# Shaping a minibinder against Vagococcus MepB

The target is the MepB protein from Vagococcus, or possibly one domain of it.

Target sequence: MQNKITERLAKLSKELNKSIDIVKFEKQNEEYAGAIIELSGVLTRYRLAKVTPKKVGLFVAFWEKDSQNKNKPYDLDRSPDYLMIEVEEEKNRGLFLFDQSVLKTKGIYSTANSKGKMAIRVYPEWSHDLNKQATQTQKWQLNYFNSFTIK

The binder is a helical miniprotein of 69 residues.

Starting sequence: MAEIIEELEGKNLTVEEFAEAAERYVAQLPGLSRAEKKEARQELLMEILKNDLISFPTFVKALRRVNSQ

In silico complex, binder last:
């Protein structure tokens, strides 16, 4: 599993023409290629989202164990500056690049006043036939999206 | 695109100036749909990133800026 994550990130490093160093693996989330990386020295949480049966969009998890071995969302003030979620579906590829501001505003990471989420669904620009809620979610998520579908 | 990349070399640009460069690039491409224009802006910003003409934090801000148009 860690070798596959390393290979994936090496490919991304070449595609971005940027240095990517793996700081550590987030083993609880290895199903989603969980890692903390430095992208040209910028601390970033990395995930590879998954296509799932019967639902449009891609699913991704980001959780850790607390002192009682229970799953909890990550805390904003103890997290990297960015959350990078890579999406790949057939020949379409892209990156969601969320900063701490939107992770706080959308309640993805926990703050003193808000419990975060342990998973979300992301909707790249090629996701179609969305219901009303998913359409609203895609609309704000696409502000943070870069497609690099390569021919 | 290469002309715009060359214009940006050696400059220290703001988020707004990168967004303006993306609009100039799109303006040079006739007949694009709204979706194609959005993709073209992203493509230019990615090339700017690949050529070390923008920091990653500024790139993220510029991406958000051009995608909100």
């Amino acid at each position: 599993m860690q070798n596959k994550i390393t290979e994936r990130l090496a490919k991304l490093s070449k595609e971005l023409n940027k240095s990517i160093d793996i700081v550590k693996f987030e083993k609880q989330n290895e199903e989603y290629a969980g890692a903390i990386i430095e992208l040209s020295g910028v601390l970033t949480r990395y995930r590879l989202a998954k296509v799932t049966p019967k639902k449009v969009g891609l699913f991704v998890a980001f959780w850790e164990k607390d002192s009682q071995n229970k799953n909890k969302p990550y805390d904003l003030d103890r997290s990297p500056d960015y959350l990078m979620i890579e999406v790949e579906e057939e020949k379409n590829r892209g990156l969601f690049l969320f900063d701490q501001s939107v992770l706080k505003t959308k309640g993805i990471y926990s703050t003193a006043n808000s419990k975060g989420k342990m998973a979300i669904r992301v909707y790249p620009e090629w996701s179609h036939d969305l219901n009303k809620q998913a359409t609203q979610t895609q609309k704000w998520q696409l502000n943070y999206f870069n497609s690099f579908t390569i021919k | 695109m290469a002309e715009i990349i060359e214009e940006l070399e050696g400059k220290n640009l703001t988020v707004e100036e990168f967004a303006e460069a993306a609009e100039r690039y799109v303006a040079q491409l006739p007949g694009l749909s709204r979706a194609e224009k959005k993709e073209a802006r992203q493509e230019l910003l990615m090339e700017i990133l690949k050529n070390d003409l923008i920091s990653f934090p500024t790139f993220v801000k510029a991406l958000r800026r051009v995608n909100s148009q």

The site on MepB combines nonpolar and aromatic strand residues (L39, V42, Y82, L97, F145, F148), helical stretches around L16 and L142 to Y144, and the charges of K18, D99 and E125. The binder meets it with helix 3, helix 4 and the loop between them. Every structure and binding effect described here is a computational prediction, not a measurement.

Each design makes one or two swaps in the best design so far and is compared with it. Swaps always refer to binder positions.

## Helices 3 and 4 and their connecting loop

The first design makes the swap L63E in helix 4, where the leucine rests against the target's F145 and N146. Predicted affinity falls sharply. The model finds no reliable placement for the binder, probably because a carboxylate is costly to bury beside an aromatic ring with no positive partner. Leucine stays.

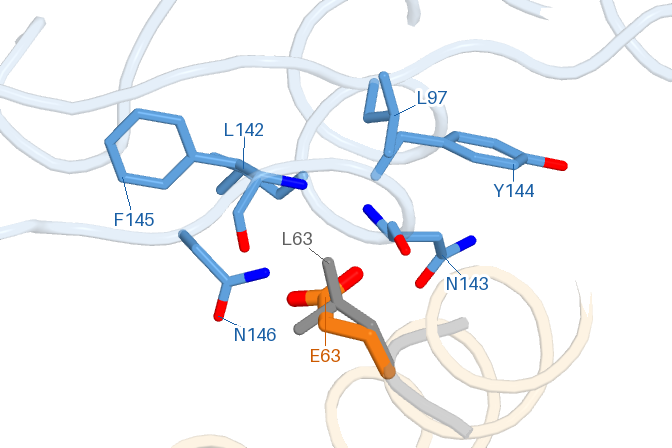
L63E near the target's F145 and N146, with the old side chain in gray, the new one in orange and target residues in blue. Each close-up shows one of several predicted models, with close polar atoms joined by dashes; the text follows the consensus of the predictions, so the two can differ.

K38I changes a helix 3 lysine that only grazes the target's L142. By the model, this design is far less likely to bind, and it is set aside. Its bound position is uncertain, and so faint an original contact does not explain the loss.

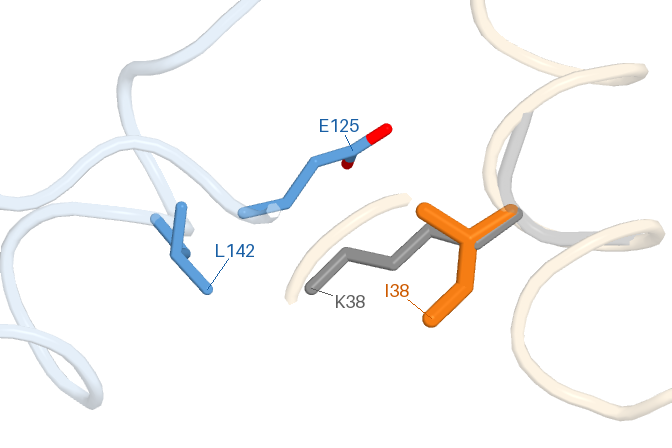
K38I with the target's E125 and L142.

Further along helix 3, L49N replaces a leucine that lies against the target's K18 and hydrogen bonds to it through the backbone. The result is a steep fall in predicted affinity, with no dependable complex. Lysine has a long nonpolar stem, which a short, polar asparagine probably covers poorly. The swap is dropped.

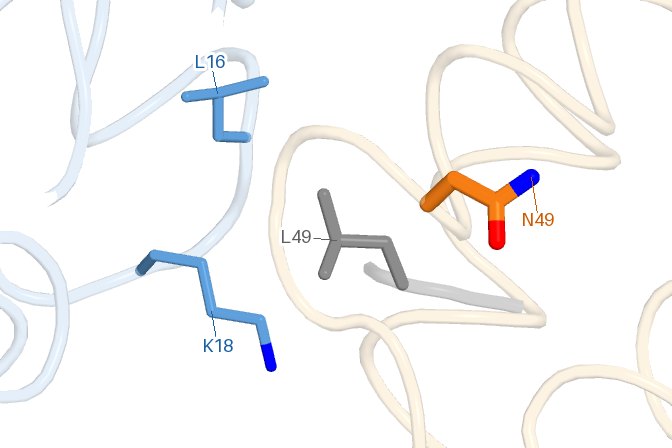
L49N beside the target's L16 and K18.

The next design pairs K50Y with F56A. The binder's K50 touches the target's L16 and N17, with a backbone hydrogen bond to N17, while its F56 sits among the target's L39, V42, Y82 and L97. Predicted affinity falls heavily, and neither swap is kept. The model cannot settle on a binding mode. Removing the ring from a nonpolar patch is a plausible cause, but the two effects cannot be separated.

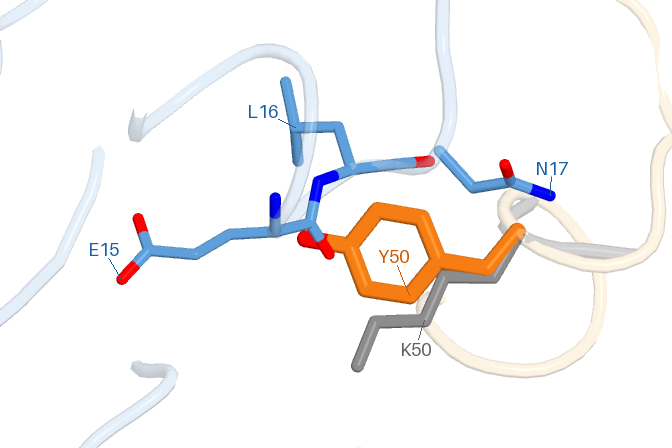
K50Y near the target's E15, L16 and N17.

F59K alters a helix 4 phenylalanine that leans on the target's L97. The model rates binding as much less likely and gives no trustworthy arrangement. A flexible, charged side chain is presumably a poor substitute for a ring against leucine, so F59 remains.

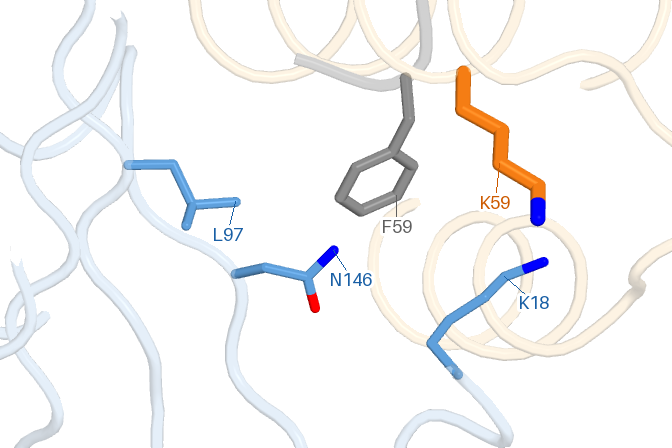
F59K with the target's K18, L97 and N146.

In the connecting loop, D52Y replaces an aspartate that forms a salt bridge with the target's K18. Predicted affinity falls a long way, and the binder has no clear placement. Tyrosine cannot supply the negative charge, and its bulk may also disturb the turn between the helices. Aspartate is retained.

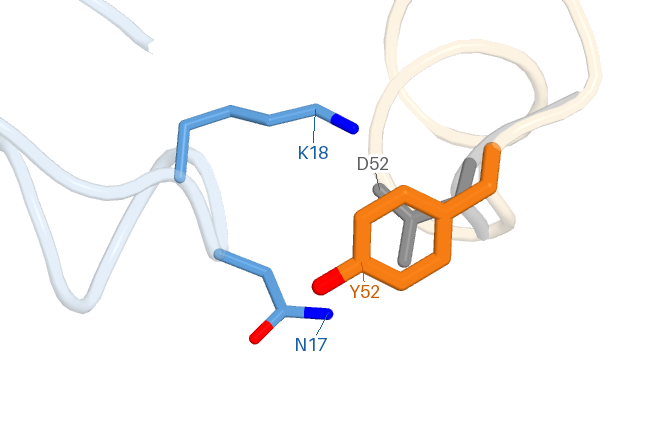
D52Y next to the target's N17 and K18.

## The end of helix 4

N67E changes an asparagine that nestles against the target's N143 and hydrogen bonds to the backbone of target residues L142, N143 and F145. This design is much less likely to bind, by the model, and is discarded. No convincing complex emerges. An amide can both donate and accept hydrogen bonds, whereas the longer, charged glutamate only accepts them, which probably suits backbone carbonyls badly.

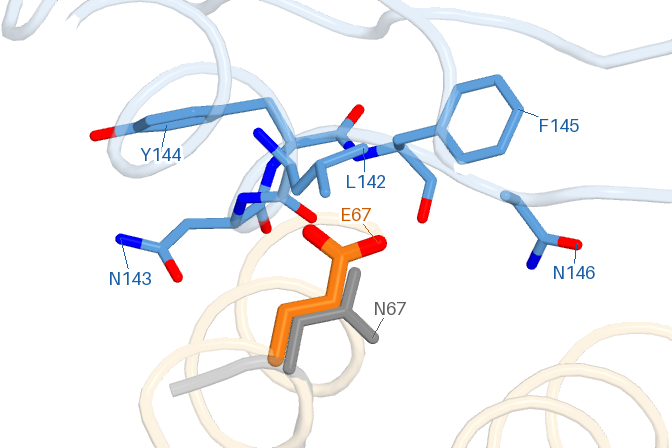
N67E beside the target's L142, N143 and F145.

N67V puts valine in place of the same backbone-bonding asparagine. Predicted affinity falls steeply here too, again without a reliable structure. Valine is uncharged and close to asparagine in size, but its side chain makes no hydrogen bonds. Together, these designs suggest that the amide itself matters, and N67 stays.

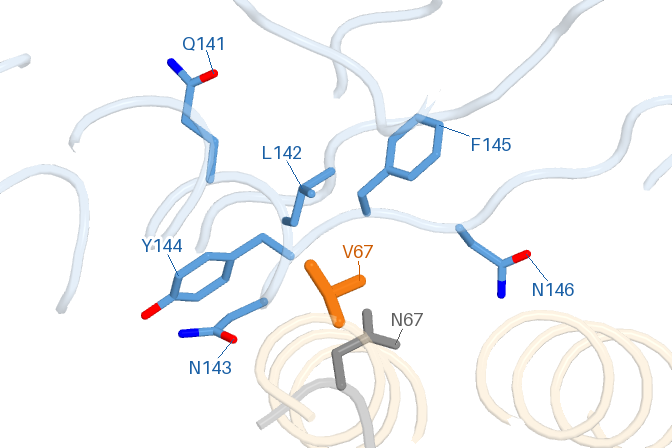
N67V with the target's L142, N143 and F145.

## Along helix 3 and across to helix 4

E39K and M46L arrive together. The binder's E39 lies close to the like charge of the target's E125, and its M46 touches the target's L16, N146 and F148. Predicted affinity rises, making this the best design so far, and both swaps carry forward. The new K39 forms a salt bridge with the target's E125, while the new L46 keeps only the contact with F148. Turning repulsion into attraction is an appealing explanation, although neither swap is tested alone.

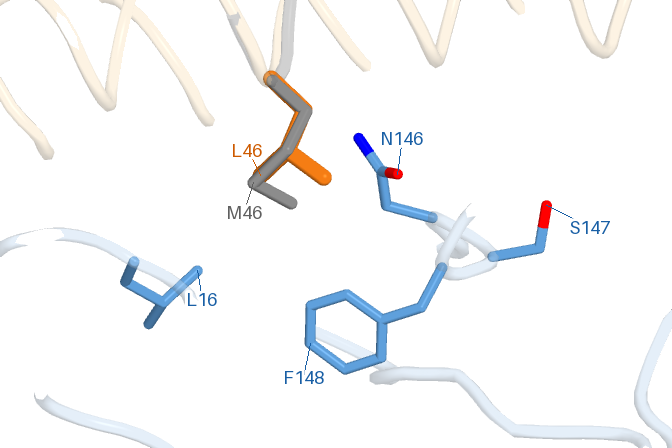
M46L with the target's L16, N146 and F148.

L63F places a ring where leucine meets the target's F145 and N146. A large fall in predicted affinity follows, and the model no longer docks the binder with any certainty. Phenylalanine is nonpolar but probably too bulky or rigid for this spot. Considered alongside L63E, it suggests that shape matters as well as polarity. Leucine is kept.

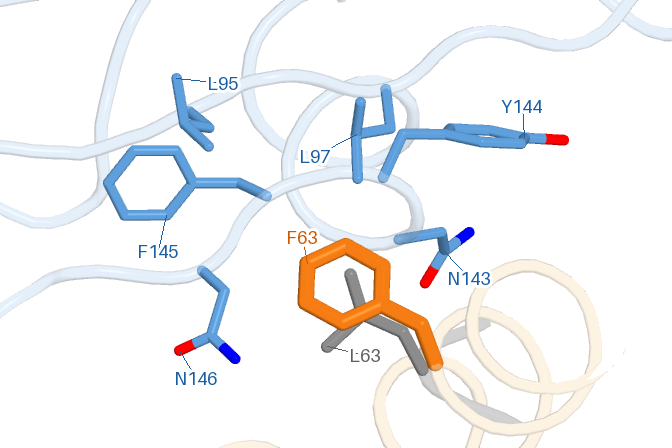
L63F among the target's L97, Y144, F145 and N146.

K50I replaces a lysine that now touches the target's L16 and hydrogen bonds to N17 through the backbone. Predicted affinity is essentially unchanged, so the best design so far keeps its lysine. Isoleucine makes the same contacts, as is reasonable when either side chain can offer nonpolar surface and the hydrogen bond needs neither.

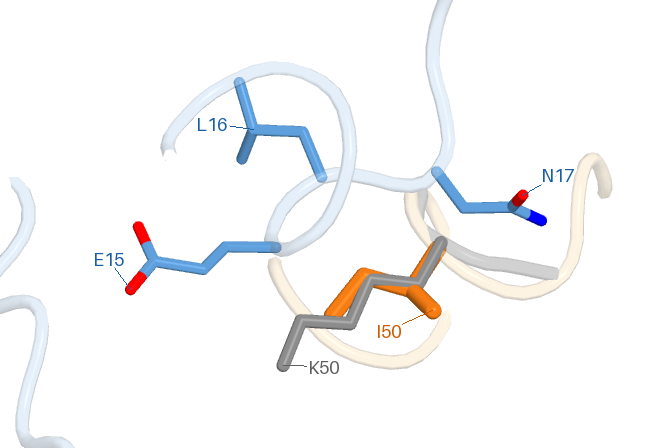
K50I near the target's E15, L16 and N17.

L49F enlarges the leucine lying along the target's K18. By the model, the design is more likely to bind, and it becomes the best design so far. Phenylalanine preserves both the contact and the backbone hydrogen bond with K18, and its broad face may cover the lysine better. Elsewhere, the binder's L63 gains contact with the target's Y144, while the binder's Q42 loses its hydrogen bond to the target's F145 backbone and its contact with N146. The gain may therefore not be purely local.

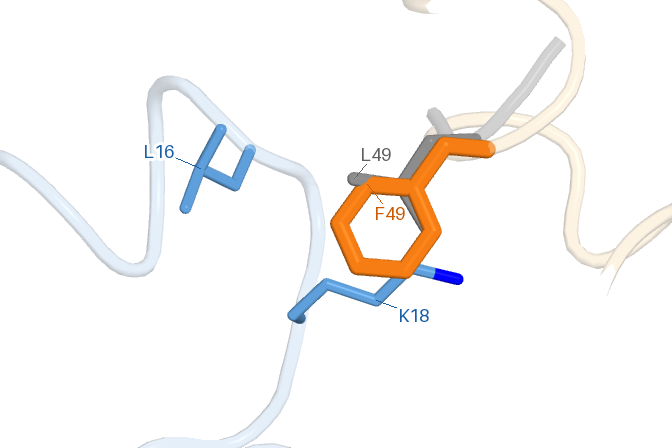
L49F beside the target's L16 and K18.

F49E then exchanges that ring, which rests on the target's K18, for glutamate. Predicted affinity falls drastically, leaving no credible binding mode. Although an acid could in principle pair with lysine, this position seems to need nonpolar bulk, a reading that also fits L49N and L49F. Phenylalanine stays.

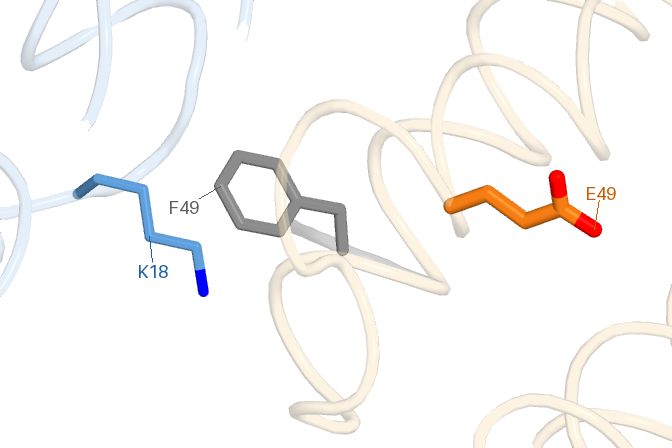
F49E with the target's K18.

Another design combines L46S and L63V. The binder's L46 contacts the target's F148, and its L63 contacts the target's Y144, F145 and N146. The model judges binding less likely, and both swaps are dropped. The binder adopts a different position, with S46 just brushing the target's V42 and V63 meeting the target's Y82 and D99. Shrinking both side chains may loosen the original fit, but their separate contributions are unknown.

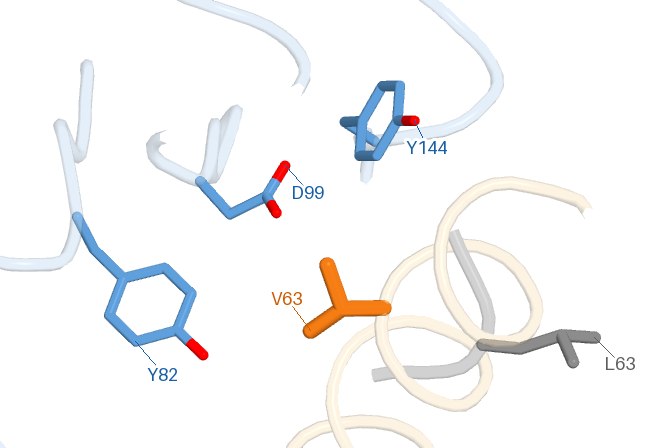
L63V with the target's Y82, D99 and Y144.

## Helix 1

I4F changes an isoleucine that has no consistent contact with the target. Predicted affinity falls, so isoleucine remains. The phenylalanine makes no lasting contact either, yet the binder's L63 loses touch with the target's Y144. A bulkier residue might shift the binder's own helices, though the contacts do not establish this.

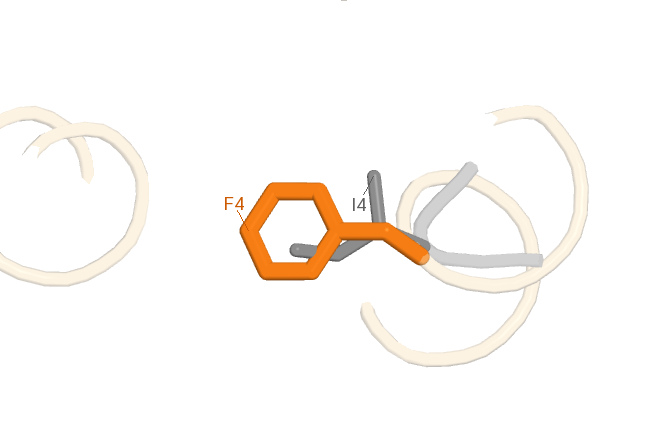
I4F, with no target residue close enough to be drawn.

## Around the target's L97 and L16

F59D puts aspartate in place of the ring that rests against the target's L97. The design is far less likely to bind, by the model, and has no well-defined placement. Since charges of both signs fare badly here, the likely requirement is nonpolar surface. F59 is retained.

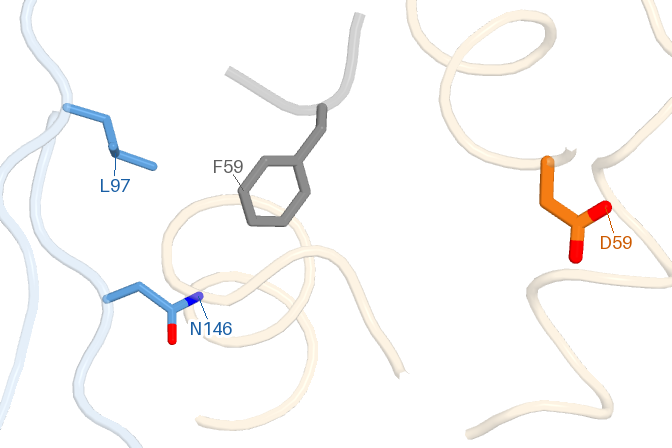
F59D near the target's L97 and N146.

K50I is now made in a binder carrying F49. As before, the lysine touches the target's L16 and shares a backbone hydrogen bond with N17. Predicted affinity rises, and this becomes the best design so far. Isoleucine keeps the same contacts, so they do not explain why the outcome differs from the earlier attempt. The neighboring F49 may favor a nonpolar partner, or the difference may partly reflect variation between predictions.

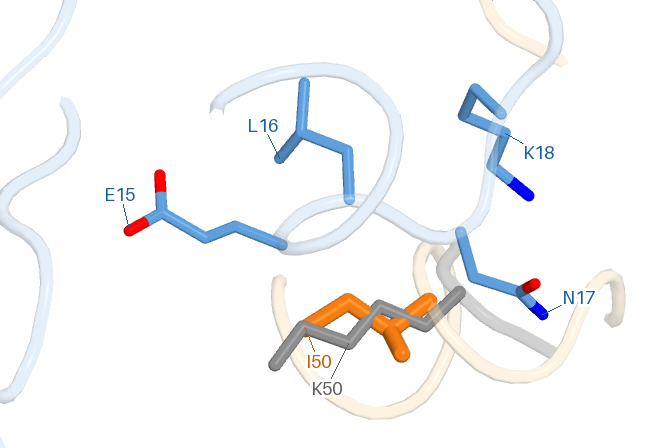
K50I with the target's L16, N17 and K18.

V60D replaces a helix 4 valine tucked against the target's Y82 and L97. Predicted affinity falls sharply. The aspartate still touches Y82, but loses L97 and sits near the negative charge of the target's D99. The binder's F59 also parts from the target's L97, and its L63 from Y144. Repulsion and lost nonpolar contact probably act together, and valine stays.

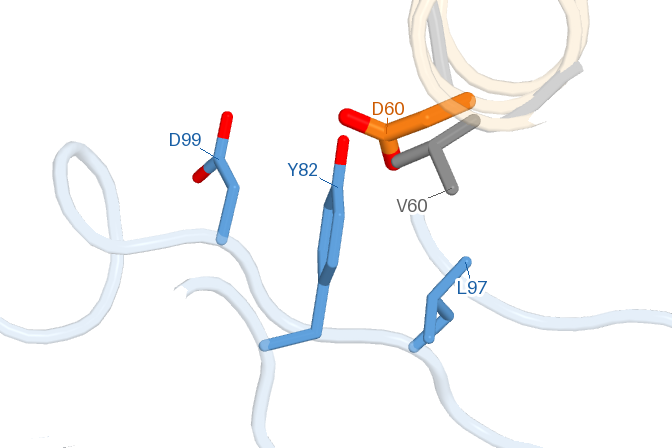
V60D among the target's Y82, L97 and D99.

F56L trims the ring that spans the target's L39, V42, Y82 and L97. The model makes this design much less likely to bind, and it is set aside. Leucine reaches the first three but not L97. The binder's Q42 gains a backbone hydrogen bond with the target's N146, and its V60 gains contact with the target's D99 and Y144. However, the binder's L63 loses the target's F145, and its N67 loses the hydrogen bond to that residue's backbone. A smaller side chain apparently underfills the patch and lets helix 4 shift.

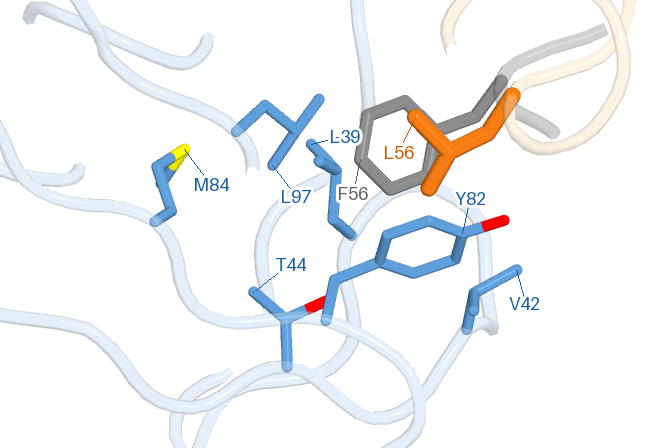
F56L among the target's L39, V42, Y82 and L97.

## What MepB wants from a binder

The best design overall carries E39K, M46L, L49F and K50I. Its predicted affinity is far higher than that of the starting design, and its interface is modelled with confidence.

Final sequence: MAEIIEELEGKNLTVEEFAEAAERYVAQLPGLSRAEKKKARQELLLEIFINDLISFPTFVKALRRVNSQ

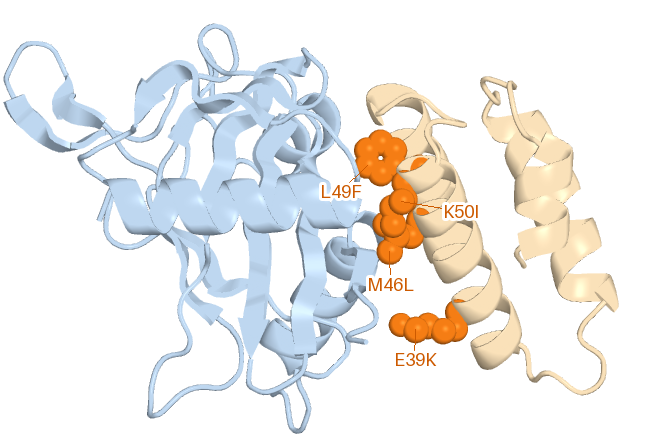
The final complex, with the target in pale blue, the binder in pale orange and side chains that differ from the start as orange spheres.

On binder helix 4, the predictions favor a closely fitted nonpolar face: phenylalanine at 56 over the target's L39, V42, Y82 and L97, phenylalanine at 59 and valine at 60 against L97, and leucine at 63 against Y144 to N146. Asparagine at 67 is preferred for bonding to the target's backbone. The binder's R64 also forms a salt bridge with the target's D99, though that position is never varied.

On helix 3 and the loop, the predictions favor surrounding the target's K18 with a ring at binder position 49 and an aspartate at 52. Isoleucine at 50, against the target's L16, helps only in the design carrying F49. Lysine at 39, facing the target's E125, and leucine at 46, against its F148, are supported as a pair.

The predictions disfavor charge at binder positions 59, 60 and 63, polar residues at 49, a smaller side chain at 56, a ring at 63 and loss of the amide at 67. They also caution against treating K38 and I4 as free to change simply because they make little or no contact with the target.